The starting design is a nanobody that sits with all three CDR loops against its target, a glutaredoxin-like protein from Saccharomycetaceae. The structures are computed, and every effect on binding is a prediction that no experiment has checked.

Starting design: EVQLVESGGGLVQPGGSLTLSCAASGSTSGIFIMAWYRQAPGKKRELVAGINTGGLRIYMDSVKGRFTISRDNAKNSVYLQMNSLRAEDTAVYYCAARKYTDFEIEKYWGQGTLVTVSS

Target: MIQRVFSRSIHYSRPAQNLNNVRLTLFSKANCGLCTKAKTVLSSVLEEDKYKDKVQLNLIDIDSPNNKEWWDKYCFDIPVLHIENNKSGEISKIFHKMTESEVKDGIHEME

A model of the two together, with the target as the first chain:
Amino acid sequence: MIQRVFSRSIHYSRPAQNLNNVRLTLFSKANCGLCTKAKTVLSSVLEEDKYKDKVQLNLIDIDSPNNKEWWDKYCFDIPVLHIENNKSGEISKIFHKMTESEVKDGIHEME
Amino acid sequence: EVQLVESGGGLVQPGGSLTLSCAASGSTSGIFIMAWYRQAPGKKRELVAGINTGGLRIYMDSVKGRFTISRDNAKNSVYLQMNSLRAEDTAVYYCAARKYTDFEIEKYWGQGTLVTVSS
């Protein structure tokens, strides 16, 4: 019954270790209003102490010459967010629009 | 509102060539990619070729080397040069554009132009 209290009294490394397994990649481009909104949402989430310096965010500009493979995959659908568990390799994707709660839910599903 | 007007379809013999044109008008700011799709009777509409504002191109495998997509930025127009046409290329060809808004990706379609490759 008092499992919740037990969990809070034990802030052991397991959740922090799980967050370190989560990587975010935002596929974006310039002149993209939805991309700007996605960046704002992700910045807001990753400024929280729980996630800051634990969950890595990579930004990929698919219009860059080095990113042609990503352009071929996502050119019709930008922005795309990958939420990846680095240990299992599992990837969840959010397309076009995202909320803070959707991003947080995705991170916790992957930890 | 974006309007897409296609032209250039017609009847052509196998091995022949056609050039399809598509002009975009209206509120074209925010269009980030234009493309040609095609749909043969009883088949799913499929991407043929796409081009972004910077000139990056994508082609379906079966048309690589035979079809070339190009654009004229000043006219907001894209072209599909179709060479070495085959009976399997017979379809209605649709111009498409995708545009960002604050809330979504809007998809626009032309009415289509018929290409018939007949032996």
């Amino acid at each position: 019954m008092i499992q919740r209290v037990f969990s809070r009294s034990i802030h052991y490394s397991r959740p922090a270790q799980n967050l370190n397994n989560v990587r975010l990649t935002l596929f974006s481009k310039a002149n993209c209003g939805l991309c700007t909104k996605a960046k704002t949402v992700l910045s807001s989430v990753l400024e929280e102490d729980k996630y800051k310096d634990k969950v890595q965010l990579n930004l990929i500009d698919i219009d860059s010459p080095n990113n042609k493979e990503w352009w071929d995959k996502y050119c019709f659908d930008i922005p795309v967010l990958h939420i990846e568990n680095n240990k299992s390799g599992e990837i969840s994707k959010i397309f076009h629009k995202m909320t803070e709660s959707e991003v947080k839910d995705g991170i916790h599903e992957m930890e | 509102e974006v309007q897409l007007v296609e032209s250039g379809g017609g009847l052509v013999q196998p091995g022949g060539s056609l050039t399809l044109s598509c002009a975009a008008s209206g509120s074209t700011s925010g269009i980030f990619i234009m493309a040609w799709y095609r749909q043969a009777p009883g088949k799913k509409r499929e991407l043929v070729a796409g081009i972004n504002t910077g000139g990056l191109r994508i082609y379906m495998d079966s048309v690589k080397g035979r079809f070339t997509i190009s654009r004229d930025n000043a006219k907001n127009s894209v072209y599909l040069q179709m060479n070495s046409l085959r009976a399997e290329d017979t379809a209605v060809y649709y111009c498409a554009a995708r545009k960002y808004t604050d809330f979504e990706i809007e998809k626009y379609w032309g009415q289509g132009t018929l290409v018939t490759v007949s032996s």

Residues are numbered sequentially along each chain, not by an antibody scheme. The binder's CDR1 and framework Leu47 gather around target Phe76. CDR2 lies against target Asp63 and the helical residues Lys68, Trp71 and Asp72, while CDR3 reaches target residues including Cys32, Lys37, Phe76, Ile78 and Lys97. Each round alters the running best, initially this design, and is judged against it.

Round 1. What does p.Phe32Tyr do in CDR1?

Result: Predicted binding is improved. Phenylalanine rests on target Phe76, whereas tyrosine lies against target Lys29 and Asp63 and hydrogen-bonds to Asp63 and Trp71. The added hydroxyl probably suits these polar partners. CDR3 contacts shift too: binder Glu104 gains a salt bridge to target Lys97, and binder Arg98 loses its bridge to target Asp77. The substitution is carried forward.

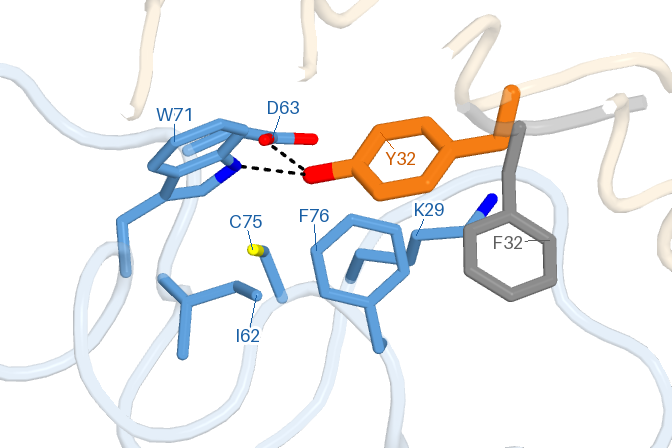
The p.Phe32Tyr site, with the old side chain gray, the new one orange and target residues, including Lys29, Asp63, Trp71 and Phe76, blue. In every panel, a dashed line is a polar contact in that particular model; only those that persist from model to model count as bonds in the text.

Round 2. How does p.Leu56Tyr fare in CDR2?

Result: It brings a large predicted loss. Leucine nestles against target Lys68 and Trp71, and the variant cannot be placed reliably. The larger ring may not fit there.

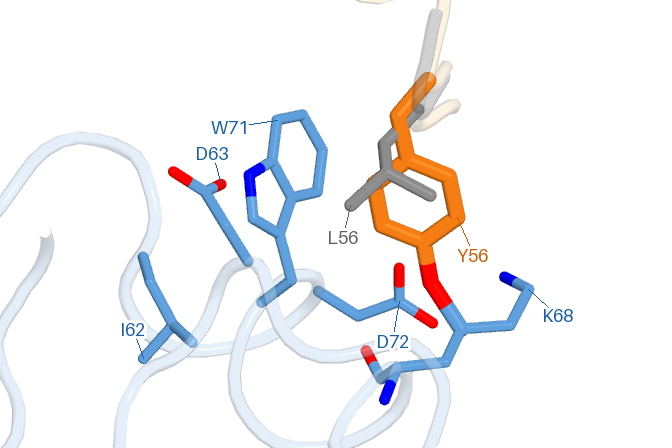
The p.Leu56Tyr site beside target Asp63, Lys68 and Trp71.

Round 3. What follows from p.Ile105Asp in CDR3?

Result: The variant is expected to be a weaker binder. Isoleucine touches target Leu34 and His96, but aspartate finds no lasting partner, plausibly because a charge is a poor match for leucine. Elsewhere, hydrogen bonds to target Asp63 and Lys97 disappear, although new contacts form with target Cys75 and Phe76.

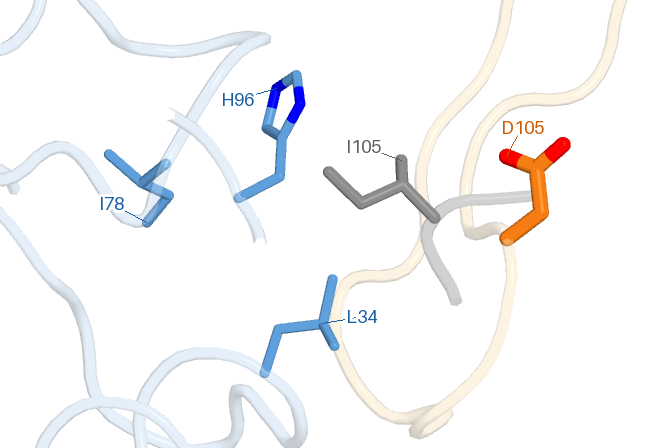
The p.Ile105Asp site with target Leu34, Ile78 and His96.

Round 4. What is the effect of p.Ile33Leu in CDR1?

Result: Predicted binding is reduced. Both isomers meet target Trp71, Cys75 and Phe76, so the local contacts do not explain the drop. The loss of a backbone hydrogen bond between binder Phe103 and target Lys97 may contribute.

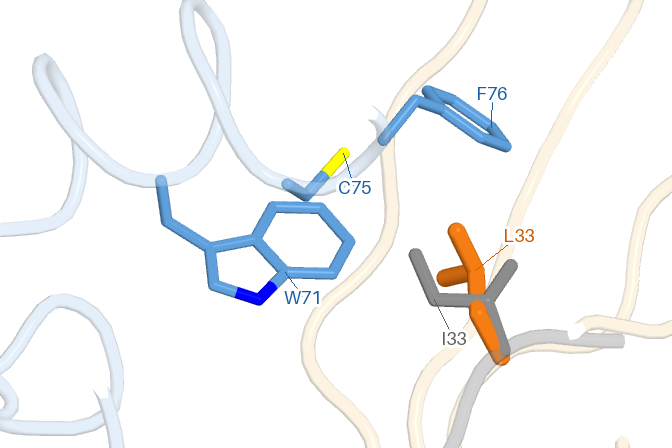
The p.Ile33Leu site among target Trp71, Cys75 and Phe76.

Round 5. What about p.Ile33Met at the same position?

Result: This is predicted to be severely damaging. No dependable arrangement emerges to compare with isoleucine's fit against target Trp71, Cys75 and Phe76. Taken with the leucine variant, this suggests that shape matters here as well as hydrophobicity.

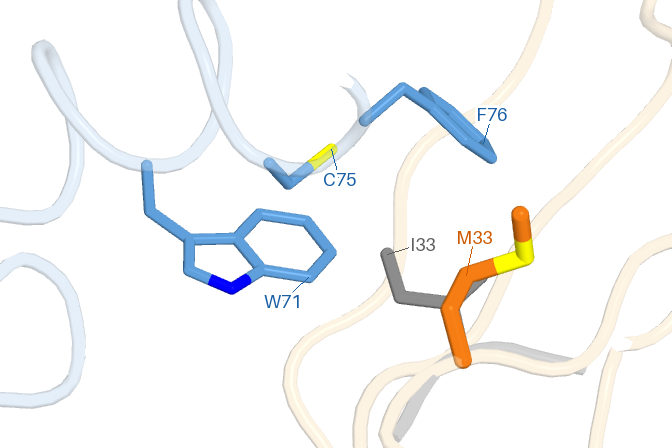
The p.Ile33Met variant laid onto the earlier design's pose, with target Trp71, Cys75 and Phe76.

Round 6. How does the design respond to p.Ala35Trp in CDR1?

Result: Predicted binding is sharply reduced. Alanine's methyl group lies against target Phe76, and an indole probably needs more room than is available. That remains an inference, since the variant's placement is uncertain.

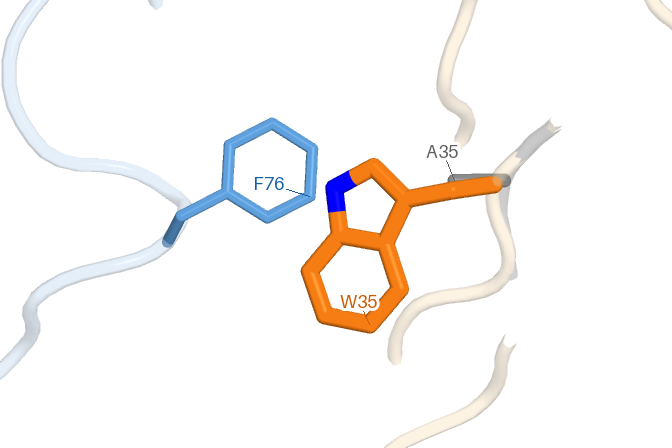
The p.Ala35Trp variant overlaid on the earlier design's pose, next to target Phe76.

Round 7. What do p.Leu56Val and p.Arg57Ile do together in CDR2?

Result: The pair scores below the running best. Binder residue 56 still touches target Lys68 and Trp71, and residue 57 keeps its backbone hydrogen bond to that lysine. The contacts offer no clear cause, and neither substitution can be blamed alone.

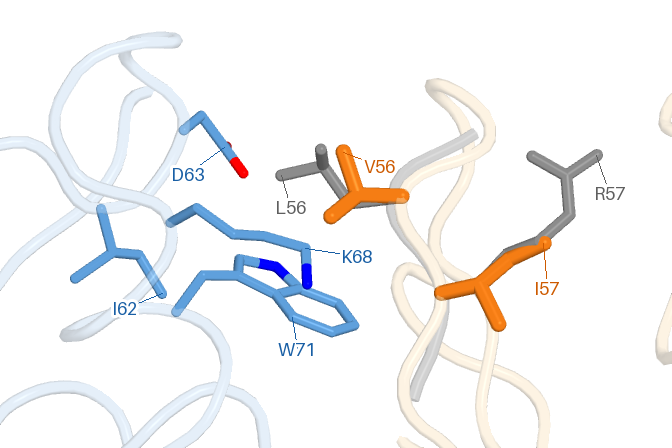
The p.Leu56Val and p.Arg57Ile sites near target Asp63, Lys68 and Trp71.

Round 8. What happens with p.Asn52Asp in CDR2?

Result: The variant is expected to be a much weaker binder. Asparagine hydrogen-bonds to target Asp63 and leans on target Trp71, while the aspartate variant has no convincing bound position. Replacing the amide likely removes a hydrogen-bond donor and sets like charges side by side.

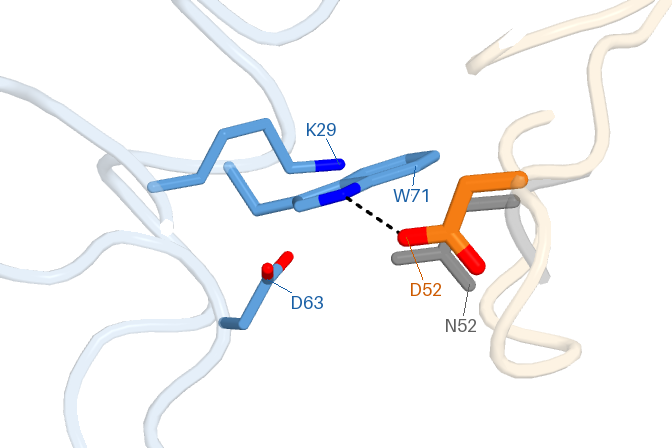
The p.Asn52Asp site with target Lys29, Asp63 and Trp71.

Round 9. How do p.Tyr32Asp in CDR1 and p.Leu56His in CDR2 fare as a pair?

Result: The predicted loss is large, and the complex cannot be modelled with confidence. Aspartate could repel target Asp63, to which tyrosine hydrogen-bonds, and histidine may match target Lys68 and Trp71 less well than leucine. Either or both could be responsible.

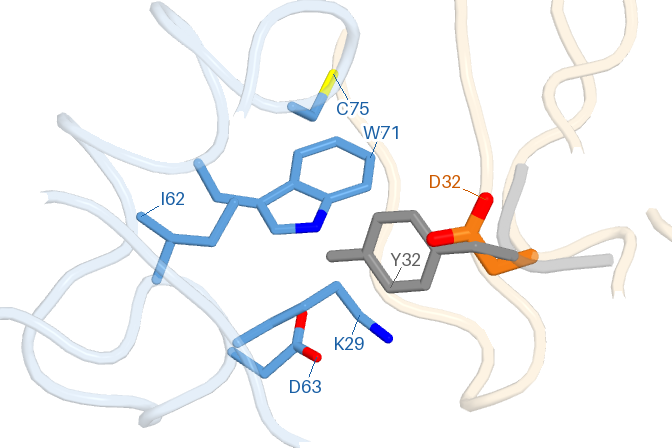
The p.Tyr32Asp site with target Lys29, Asp63 and Trp71.

Round 10. What does p.Glu104Gly do in CDR3?

Result: It is predicted to be damaging. Glutamate forms a salt bridge with target Lys97, whereas glycine only grazes target Leu34. Losing the charge pair is the likely cost, perhaps along with a floppier loop.

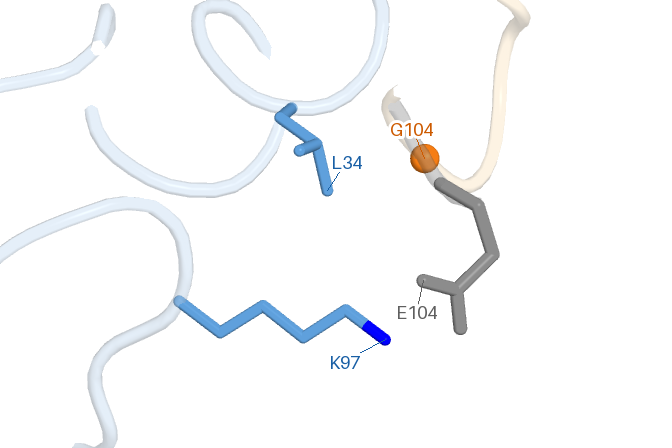
The p.Glu104Gly site near target Leu34 and Lys97.

Round 11. What comes of combining p.Ile33Val in CDR1 with p.Arg98Ile in CDR3?

Result: The combination scores far below the running best. Both original residues touch target Phe76, and arginine also hydrogen-bonds to its backbone. Packing around that ring may be upset, but the variant yields no trustworthy structure, and the two effects cannot be separated.

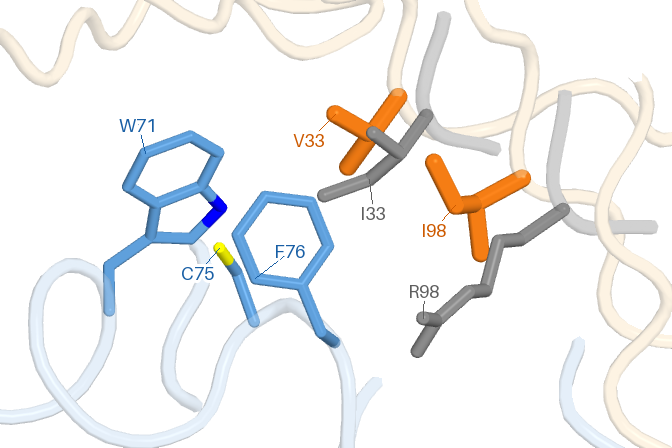
The p.Ile33Val and p.Arg98Ile sites around target Trp71, Cys75 and Phe76.

Round 12. What do p.Phe103Asp and p.Glu104Asp do together in CDR3?

Result: They give a predicted gain. Binder Phe103 rests against target Lys37 and makes a backbone hydrogen bond to target Lys97; Asp103 trades these for a salt bridge to Lys37. Binder Asp104 preserves glutamate's bridge to Lys97. Offering each lysine an acid plausibly helps, though neither substitution is tested alone. Both join Tyr32 in the running best.

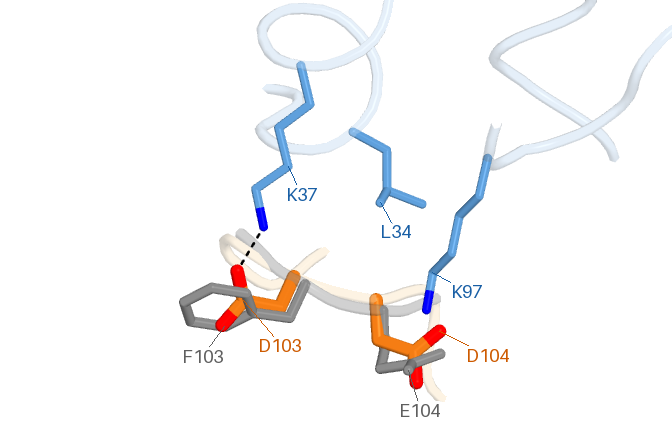
The p.Phe103Asp and p.Glu104Asp sites with target Leu34, Lys37 and Lys97.

Round 13. How does the design respond to p.Leu56Asn with p.Ile58Asn in CDR2?

Result: Predicted binding is reduced. Both asparagines still reach target Trp71, but binder residue 56 loses target Lys68 and residue 58 loses target Asp72. Small polar amides probably cover this helix less well than aliphatic side chains, though each one's share is unknown. A new backbone hydrogen bond between binder Asp103 and target Lys97 apparently does not compensate.

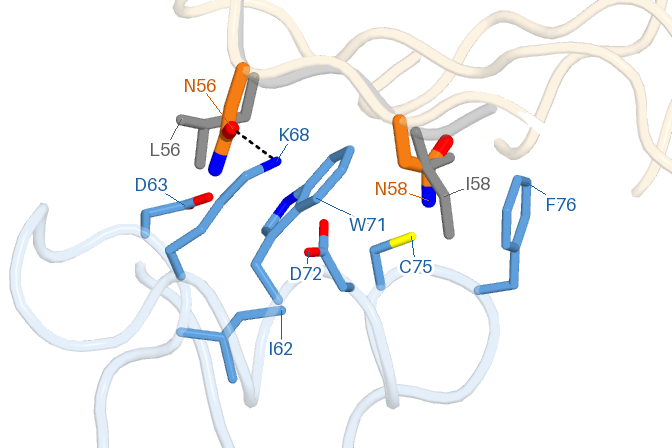
The p.Leu56Asn and p.Ile58Asn sites along target Lys68, Trp71 and Asp72.

Round 14. What is the effect of p.Asp104Trp in CDR3?

Result: A weaker binder is expected. The salt bridge to target Lys97 gives way to glancing contact with target Leu34 and Lys97. As with glycine here, the missing negative charge is the simplest explanation.

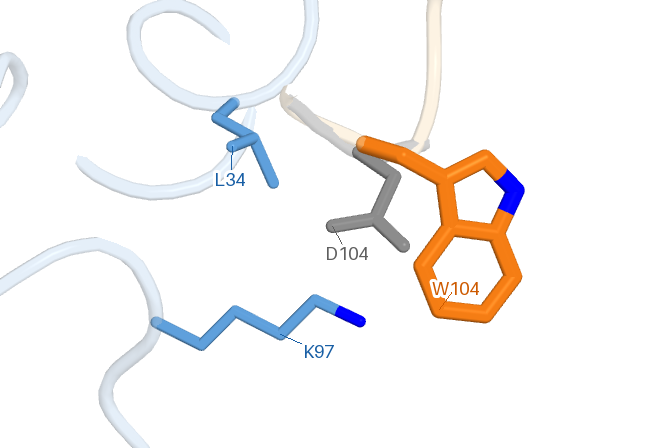
The p.Asp104Trp site beside target Leu34 and Lys97.

Round 15. What follows from p.Tyr100His in CDR3?

Result: The predicted loss is steep. Tyrosine fits against target Lys29, Cys32 and Ile78 and hydrogen-bonds to the Ile78 backbone. Histidine may be too short to do both jobs, although its own contacts cannot be established.

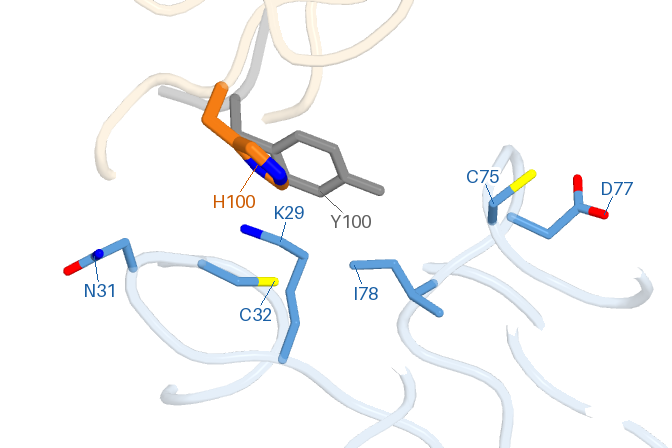
The p.Tyr100His site among target Lys29, Cys32 and Ile78.

Round 16. How does p.Arg98Leu fare in CDR3?

Result: It is predicted to be advantageous and is kept. Leucine stays against target Phe76 while giving up arginine's hydrogen bond to that residue's backbone. It may cover the ring without the cost of burying a charge. Isoleucine here accompanies a large predicted loss, but it differs in shape and comes paired with p.Ile33Val.

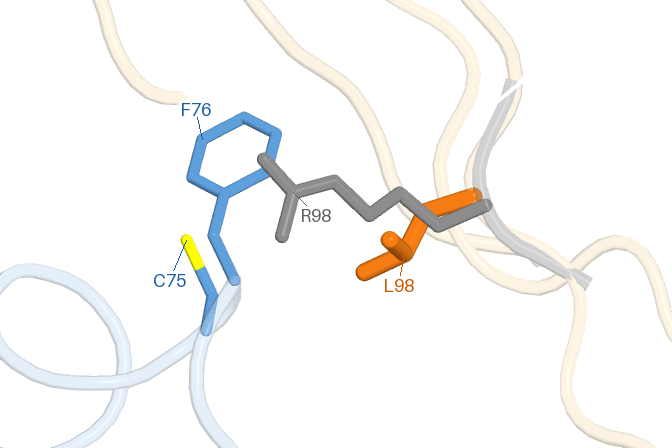
The p.Arg98Leu site next to target Cys75 and Phe76.

The best design overall carries p.Phe32Tyr, p.Arg98Leu, p.Phe103Asp and p.Glu104Asp. It is expected to be a much stronger binder than the starting design, and its interface is modelled with confidence.

Final design: EVQLVESGGGLVQPGGSLTLSCAASGSTSGIYIMAWYRQAPGKKRELVAGINTGGLRIYMDSVKGRFTISRDNAKNSVYLQMNSLRAEDTAVYYCAALKYTDDDIEKYWGQGTLVTVSS

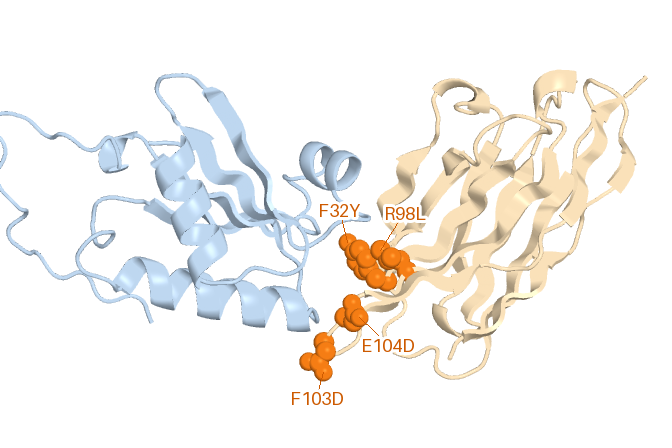
The whole final complex, with the target pale blue, the binder pale orange and side chains that differ from the start as orange spheres.

Against this target, the predictions favor closely fitting nonpolar side chains around its aromatic residues. Binder Ile33, Ala35, Leu47 and Leu98 surround target Phe76, while binder Leu56 and Ile58 cover target Trp71. Around that core, they favor hydrogen-bond donors, binder Tyr32 and Asn52, facing target Asp63, and a tyrosine at binder position 100 reaching the backbone of target Ile78. Further along CDR3, acids at positions 103 and 104 complement target Lys37 and Lys97, and hydrophobic Ile105 suits target Leu34.

The same predictions argue against large rings at binder positions 35 and 56, reshaping Ile33 even conservatively, making positions 56 and 58 polar together, shortening Tyr100 to histidine or removing the acid at 104. Negative charge appears useful opposite target Lys37 and Lys97, but is best kept away from target Asp63 and from binder position 105.